The binder covers a patch of strands and loops on an EfeO-type cupredoxin-like domain-containing protein from Pseudoalteromonas, where acidic side chains lie among phenylalanines, a valine and a few basic residues. The binder is a nanobody (VHH) of 113 residues. All interfaces here are computer models, and all effects on binding are predicted from them rather than measured.

Target sequence: MYFCMLFGMFTSVKAAATDSVTIVLKNHLFIPAQVEVPAGKKIRLIIDNQDDTAEEFDSFDLNREKVLFPKRKSIIYIGPLSVGEYRFFGEFSPNTAQGVVIVKEITDAAQ

Starting binder: DVQLVESGGGLVQPGGSLRLSCAASESIAGIHLLAWYRQGPGEQRELVAVIRSSGSTEYADSVKGRFTISRDNAKNMVYLLMSNLRPEDTAVYYCNRGEEEPWGQGTQVTVSS

The predicted pose of the binder on its target:
């Protein structure tokens, strides 16, 4: 896992050539809050809810909703998606549990 | 802020059925998610069932196949139909829109012979 090019201060986790991305939910925060995935691929989002409370992953942009039961992993399939930003949030903690899926073009050489 | 008032609890024998009601102080038509929770003696409050404005539902594994959540937007009501009740279903049941304080008083369900 590596950061994207943004002066080294970027904290995104990049889904480097995989069809799977793991996001932790802890203390009502999605970690990482930004994930990068390749365009045109079906992606497994694995949400590991480490809190003792339930949450709901909700996204208008992804057209997905799923209850995240405490202390277990949930799988949400997304895509294939076009290039863009696809926001999601926790319905029970919307002011803290926020994130975005950043879909980028697959390229051979450049960023 | 919407108030949710639970009712319909009681004493029931194992294997019995009970329907809980949740009356809302305002329209629920605009509320995306409504849920039932329960808290047993000495336990943390746990999510039991959710129902969304679309009508889609999800259940905790412990109650799946035995409990049915429904909503009636016209009457501003949420229901929990409980069947094949077990002693471990004994709890105070709460209606909420996603762990939002303040919680209601709840309604006691006691399953014992």
């Amino acid at each position: 896992m590596y950061f994207c090019m943004l002066f080294g201060m970027f904290t995104s986790v990049k889904a480097a050539a995989t069809d799977s991305v793991t996001i932790v939910l802890k203390n009502h925060l999605f970690i990482p809050a930004q994930v990068e995935v390749p365009a045109g691929k079906k992606i497994r989002l694995i949400i590991d809810n480490q809190d003792d409370t339930a949450e709901e992953f909700d996204s208008f942009d992804l057209n997905r909703e799923k209850v995240l039961f405490p202390k277990r992993k949930s799988i949400i399939y997304i895509g294939p998606l076009s290039v863009g930003e696809y926001r999601f949030f926790g319905e029970f903690s919307p002011n803290t549990a926020q994130g975005v899926v950043i879909v980028k073009e697959i390229t051979d050489a450049a960023q | 802020d919407v108030q949710l008032v639970e009712s319909g609890g009681g004493l029931v024998q194992p294997g019995g059925s009970l329907r809980l009601s949740c009356a809302a102080s305002e329209s629920i038509a605009g509320i995306h998610l409504l849920a039932w929770y329960r808290q047993g003696p000495g336990e943390q409050r746990e999510l039991v069932a959710v129902i969304r404005s679309s009508g889609s539902t999800e259940y905790a594994d412990s109650v799946k196949g035995r409990f049915t959540i429904s909503r009636d937007n016209a009457k501003n009501m949420v229901y929990l139909l409980m069947s094949n009740l077990r002693p471990e279903d004994t709890a105070v049941y709460y209606c909420n829109r996603g762990e939002e304080e303040p919680w209601g008083q709840g309604t006691q369900v006691t399953v014992s012979s």

Numbering runs sequentially along each chain, without an antibody scheme. Each round mutates the baseline, meaning the best design so far, and is judged against it.

## Round 1

Q: Binder L33 in CDR1 rests against target E56 and F92, and Y59 in CDR2 grazes target F69. Does L33N+Y59F affect binding?

A: It seems to: predicted binding weakens, and the starting design stays. The variant has no reliable modelled pose. Polar asparagine may be a poor substitute for leucine beside an aromatic ring.

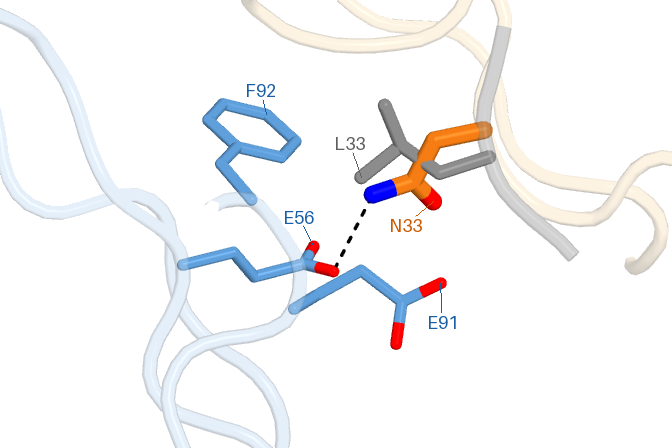
L33N is shown with the old side chain in gray, the new one in orange, and target E56, E91 and F92 in blue. Here and below, any dashes link polar atoms that lie close in one sampled model; a bond that most other predictions lack is treated as absent in the text.

## Round 2

Q: Binder E58 in CDR2 forms a salt bridge with target K66, touches V67 and hydrogen-bonds to its backbone, and lies near the like-charged E56. Binder G98 in CDR3 brushes target F92. Suppose E58D+G98Y were present: would this be a poorer binder?

A: Yes, it is predicted to be poorer, and is dropped. No dependable pose emerges. Aspartate may be too short to reach glutamate's partners, or tyrosine may crowd CDR3.

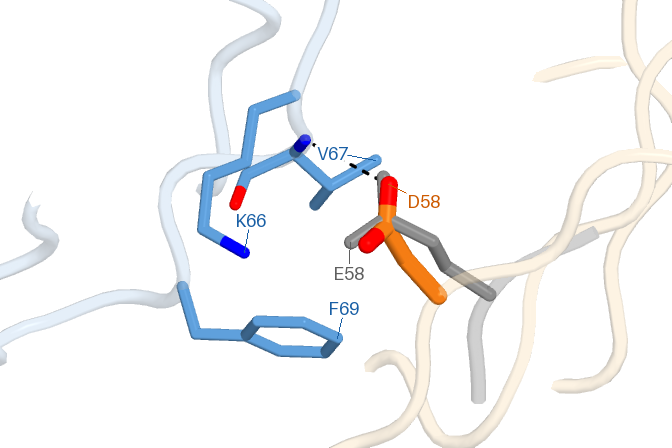
E58D is shown with target K66, V67 and F69.

## Round 3

Q: Binder R52 in CDR2 makes salt bridges with target E56 and E65 and leans on E65, while binder Y59 skims target F69. Can R52Y+Y59L out-bind the baseline?

A: No, it falls short in the prediction, so the baseline holds. Its placement is uncertain, but removing a positive charge from between two glutamates is a plausible cost.

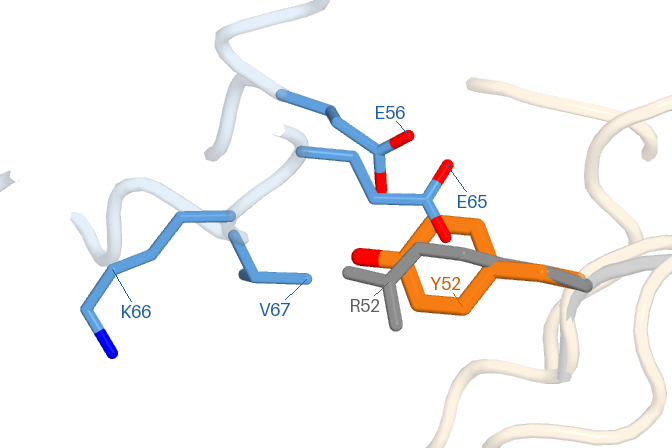
R52Y is laid onto the earlier pose, with target E56, E65, K66 and V67.

## Round 4

Q: In CDR2, binder S56 lightly touches target E65, and binder E58 engages target K66 and V67. Does S56T+E58D give better affinity than the baseline has?

A: No, the computed affinity is poorer, and neither mutation is kept. The model offers no trustworthy contacts. A second setback with E58D suggests that length matters here, though the mutation is never tested alone.

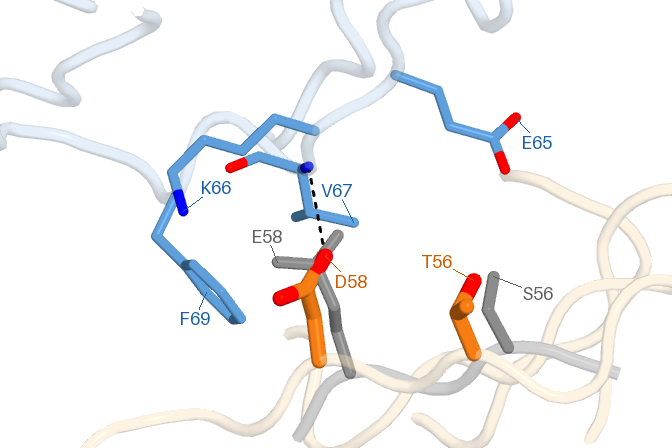
E58D and S56T are shown with target E65, K66, V67 and F69.

## Round 5

Q: Binder L33 lies against target E56 and F92, while E100 in CDR3 has no steady partner. Is L33I+E100K likely to hurt the interaction?

A: No, it is predicted to help greatly, and becomes the baseline. I33 keeps both contacts and adds target E91, and K100 hydrogen-bonds to the backbone of target F92. Isoleucine's branching may fit more snugly, and lysine probably suits this acidic surface better than glutamate. Their contributions cannot be separated.

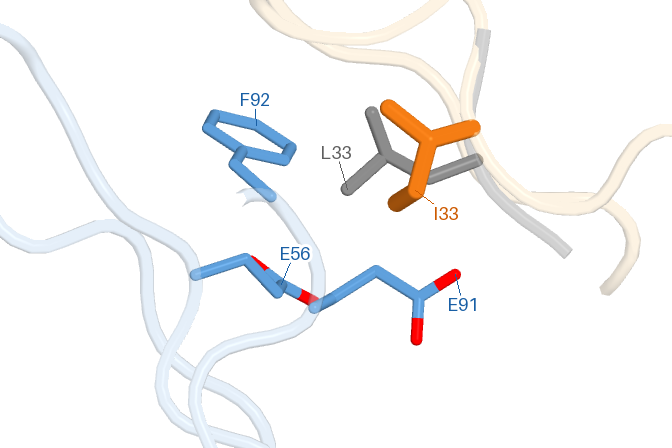
L33I is shown with target E56, E91 and F92.

## Round 6

Q: Binder H32 in CDR1 hydrogen-bonds to target E65, and G55 in CDR2 makes no lasting contact. Is the binder worse after H32R+G55L?

A: No, it is predicted to bind better, and both mutations carry forward. R32 rests on target F60 and forms a salt bridge with E91, while L55 still has no steady partner. Arginine's reach and charge are the likelier explanation, although an indirect effect of leucine remains possible.

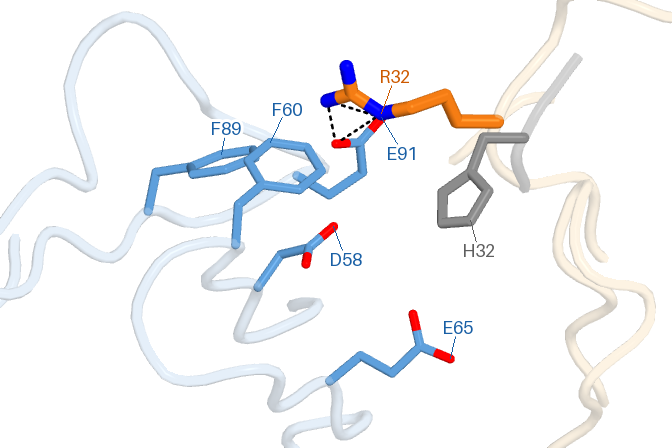
H32R is shown with target D58, F60, E65, F89 and E91.

## Round 7

Q: Binder I33 touches target E56, E91 and F92, and binder R52 pairs with target E56 and E65. Does I33L+R52L change binding?

A: It seems to: predicted binding weakens sharply, and the baseline stays. The variant cannot be placed reliably. Leucine at 33 allows a defined interface in the starting design, so suspicion falls mainly on losing the charge at 52.

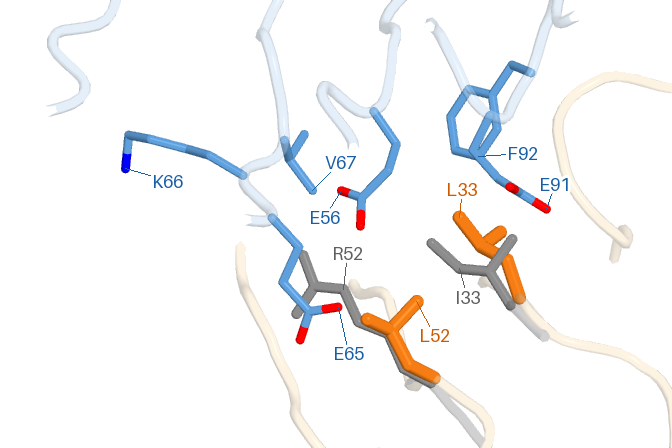
I33L and R52L are laid onto the earlier pose, with target E56, E65, E91 and F92.

## Round 8

Q: Binder G98 grazes target F92, and binder K100 hydrogen-bonds to that residue's backbone. With G98V+K100D in place, would binding be poorer?

A: Yes, it is predicted to be far poorer, and the pair is discarded. V98 settles against F92, but D100 finds no steady partner. Binder I33 also loses target E56, and framework L47 loses target A54. Negative charge at 100 may be repelled by the acidic surface, and valine's bulk may disturb the fit.

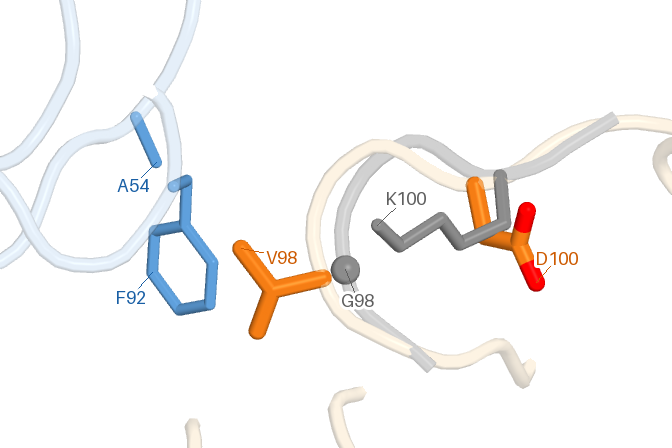
K100D and G98V are shown with target A54 and F92, the old binder laid onto the new pose.

## Round 9

Q: Binder Y59 just reaches target F69, and E99 in CDR3 lies against target T53 and F92. Can Y59R+E99D out-bind the baseline?

A: Yes, the prediction says it can, making it the new baseline. R59 still only brushes F69, and D99 keeps F92 but gives up T53. These contacts do not explain the gain.

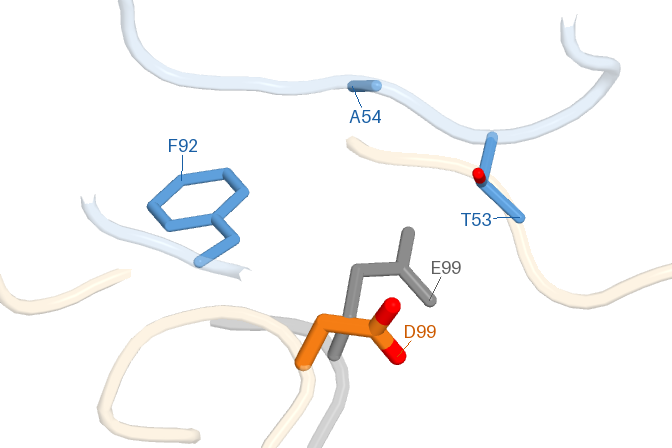
E99D is shown with target T53, A54 and F92.

## Round 10

Q: Binder R32 now forms salt bridges with both target D58 and E91 while resting on F60, and binder D99 touches target F92. Does R32K+D99K give better affinity?

A: No, the computed affinity is much poorer, and the baseline is unchanged. No convincing pose emerges. Lysine keeps the charge at 32 but may not span two carboxylates as arginine's broad guanidinium group does. The charge reversal at 99 could also be responsible.

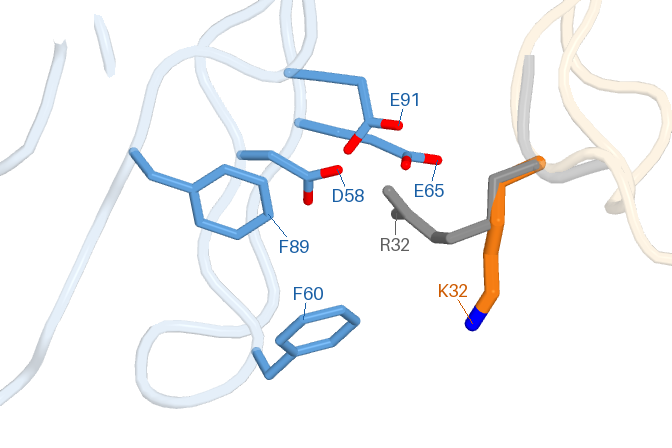
R32K is laid onto the earlier pose, with target D58, F60 and E91.

## Round 11

Q: Binder R52 bridges target E56 and E65, and binder D99 sits against target F92. Is R52Y+D99F likely to harm the interaction?

A: Yes, it is expected to harm it badly, and is not kept. The pose shifts: Y52 touches target K66 and hydrogen-bonds to the V67 backbone, while F99 stays on F92. Binder I33 gains target V67, and binder V50 gains target F69. Binder R32 trades target D58, F60 and E91 for a hydrogen bond to N63. The new contacts apparently cannot repay the lost salt bridges.

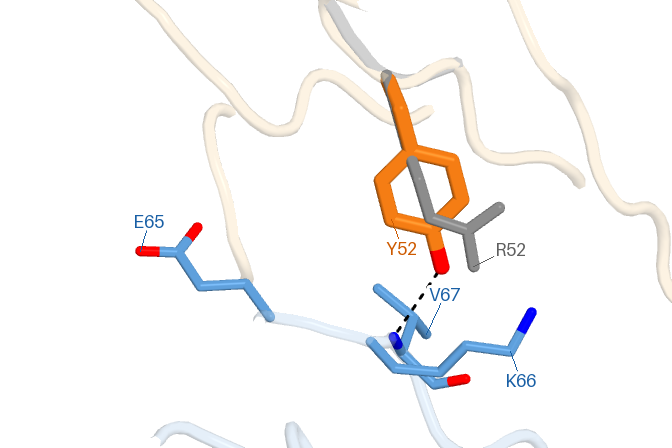
R52Y is shown with target E65, K66 and V67, the old binder laid onto the new pose.

## Round 12

Q: Binder R32 engages target D58, F60 and E91, and binder G98 skims target F92. Does the binder do worse after R32G+G98L?

A: Yes, modelled binding is far worse, so the baseline stands. The pose is unresolved. Glycine has no side chain to replace arginine's contacts, and leucine may be too large for position 98.

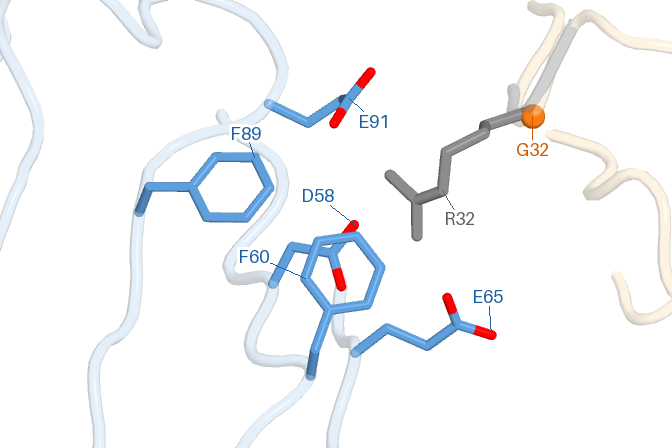
R32G is laid onto the earlier pose, with target D58, F60 and E91.

## Round 13

Q: Binder R52 pairs with target E56 and E65, and binder R59 grazes target F69. Does R52M+R59Y make a difference to binding?

A: It appears to: predicted binding drops steeply, and the variant is set aside. There is no reliable pose. Earlier baselines tolerate Y59, which points toward position 52, where methionine offers a long, flexible chain but no charge.

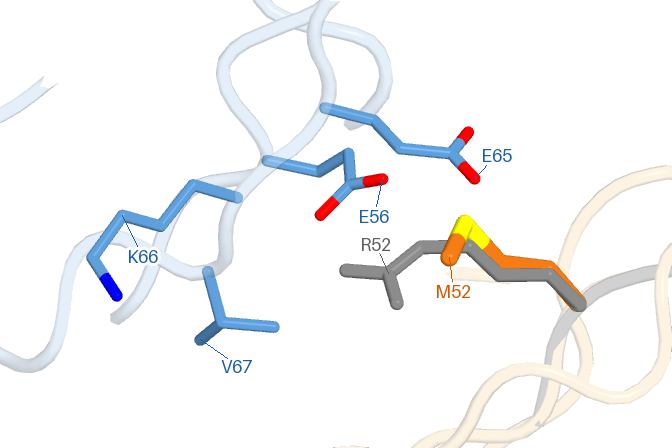
R52M is laid onto the earlier pose, with target E56, E65, K66 and V67.

## Round 14

Q: In CDR2, binder V50 nestles against target V67, and binder S54 brushes target E65. Suppose V50F+S54R were present: would this be a poorer binder?

A: Yes, a much poorer one by prediction, and the baseline remains. The model cannot place it with confidence. Arginine near a glutamate looks reasonable, so an oversized ring at 50 is the likelier trouble, though neither mutation is isolated.

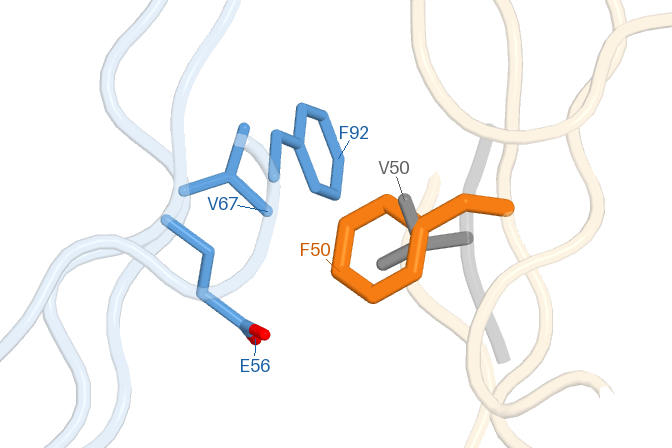
V50F is shown with target E56, V67 and F92.

## Round 15

Q: Binder R32 pairs with target D58 and E91, and binder R52 with target E56 and E65. Can R32H+R52L out-bind the baseline?

A: No, it is predicted to fall far short, and is dropped. No dependable pose is found. Histidine is mostly neutral and leucine is uncharged, so these target acids probably lose their partners.

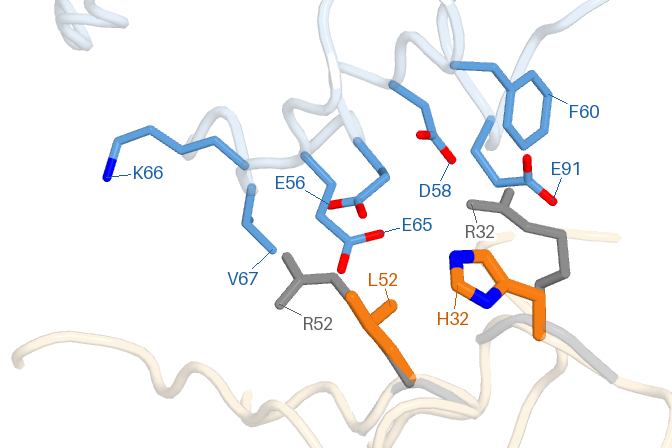
R32H and R52L are laid onto the earlier pose, with target E56, D58, E65 and E91.

## Round 16

Q: Binder R32 contacts target D58, F60 and E91, and binder D99 meets target F92. Does R32M+D99I improve on the baseline's affinity?

A: No, the expected affinity is far poorer, and the baseline holds. The pose is uncertain. Methionine might still lie on F60 but cannot form salt bridges, and isoleucine at 99 may add a cost of its own.

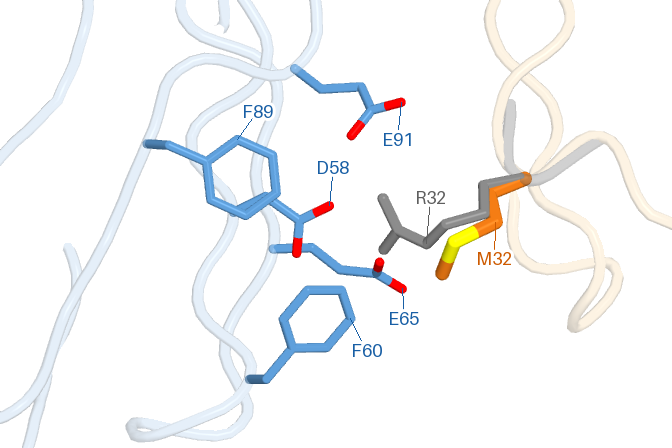
R32M is laid onto the earlier pose, with target D58, F60 and E91.

## Round 17

Q: Binder G98 lightly touches target F92, and binder D99 rests against it. Is binding worse after G98D+D99S?

A: Yes, it is predicted to be far worse, and neither mutation is kept. No reliable contacts are available to explain this. Every replacement of G98 accompanies a setback, suggesting that CDR3 needs glycine's small size or backbone freedom.

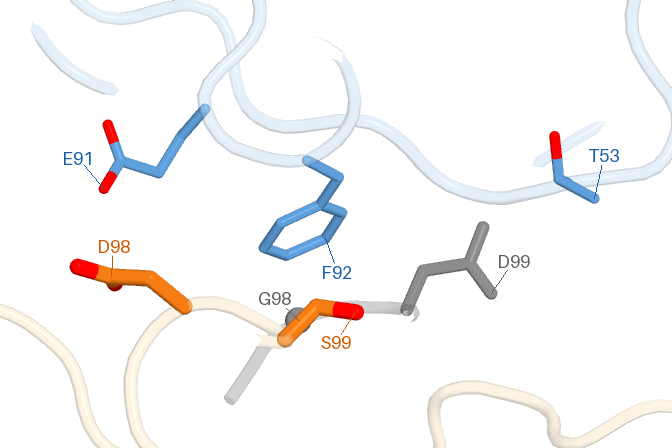
G98D and D99S are shown with target T53, E91 and F92.

## What this target wants

The overall best is the round 9 design, which carries H32R+L33I+G55L+Y59R+E99D+E100K. It is predicted to bind far better than the start, and its interface is modelled with confidence.

Final binder: DVQLVESGGGLVQPGGSLRLSCAASESIAGIRILAWYRQGPGEQRELVAVIRSSLSTERADSVKGRFTISRDNAKNMVYLLMSNLRPEDTAVYYCNRGDKEPWGQGTQVTVSS

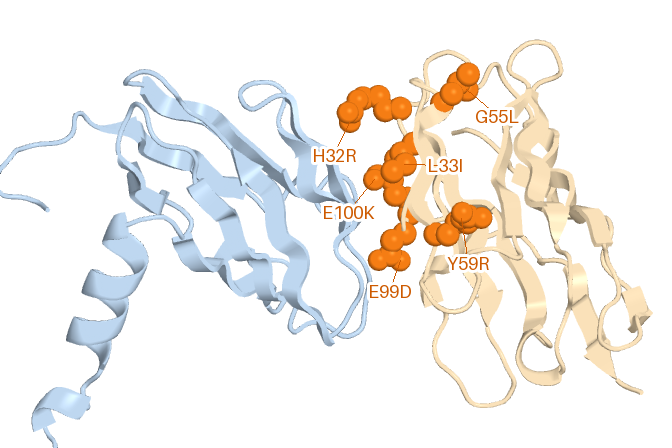
The whole final complex is shown with the target in pale blue, the binder in pale orange, and side chains that differ from the start as orange spheres.

Because the mutations come in pairs, preferences at single positions are inferences. The predictions chiefly favor two binder arginines facing the target's acids: R32 against target D58, E91 and F60, and R52 against target E56 and E65. They also favor modest hydrophobic side chains, with I33 on target E56 and F92, and V50 on target V67.

In CDR3, they favor glycine at 98, aspartate at 99 against target F92, and lysine at 100, which hydrogen-bonds to the backbone of target E91 in the final model. Binder E58 seems to need its length to reach target K66 and the V67 backbone. The framework adds contacts that no round tests: binder L47 and A60 lie on target F69, L47 also touches target A54, and binder D61 pairs with target R72.

The predictions argue against replacing either interface arginine, shortening E58, putting a polar residue at 33 or an acid at 100, and adding bulk at 50 or 98.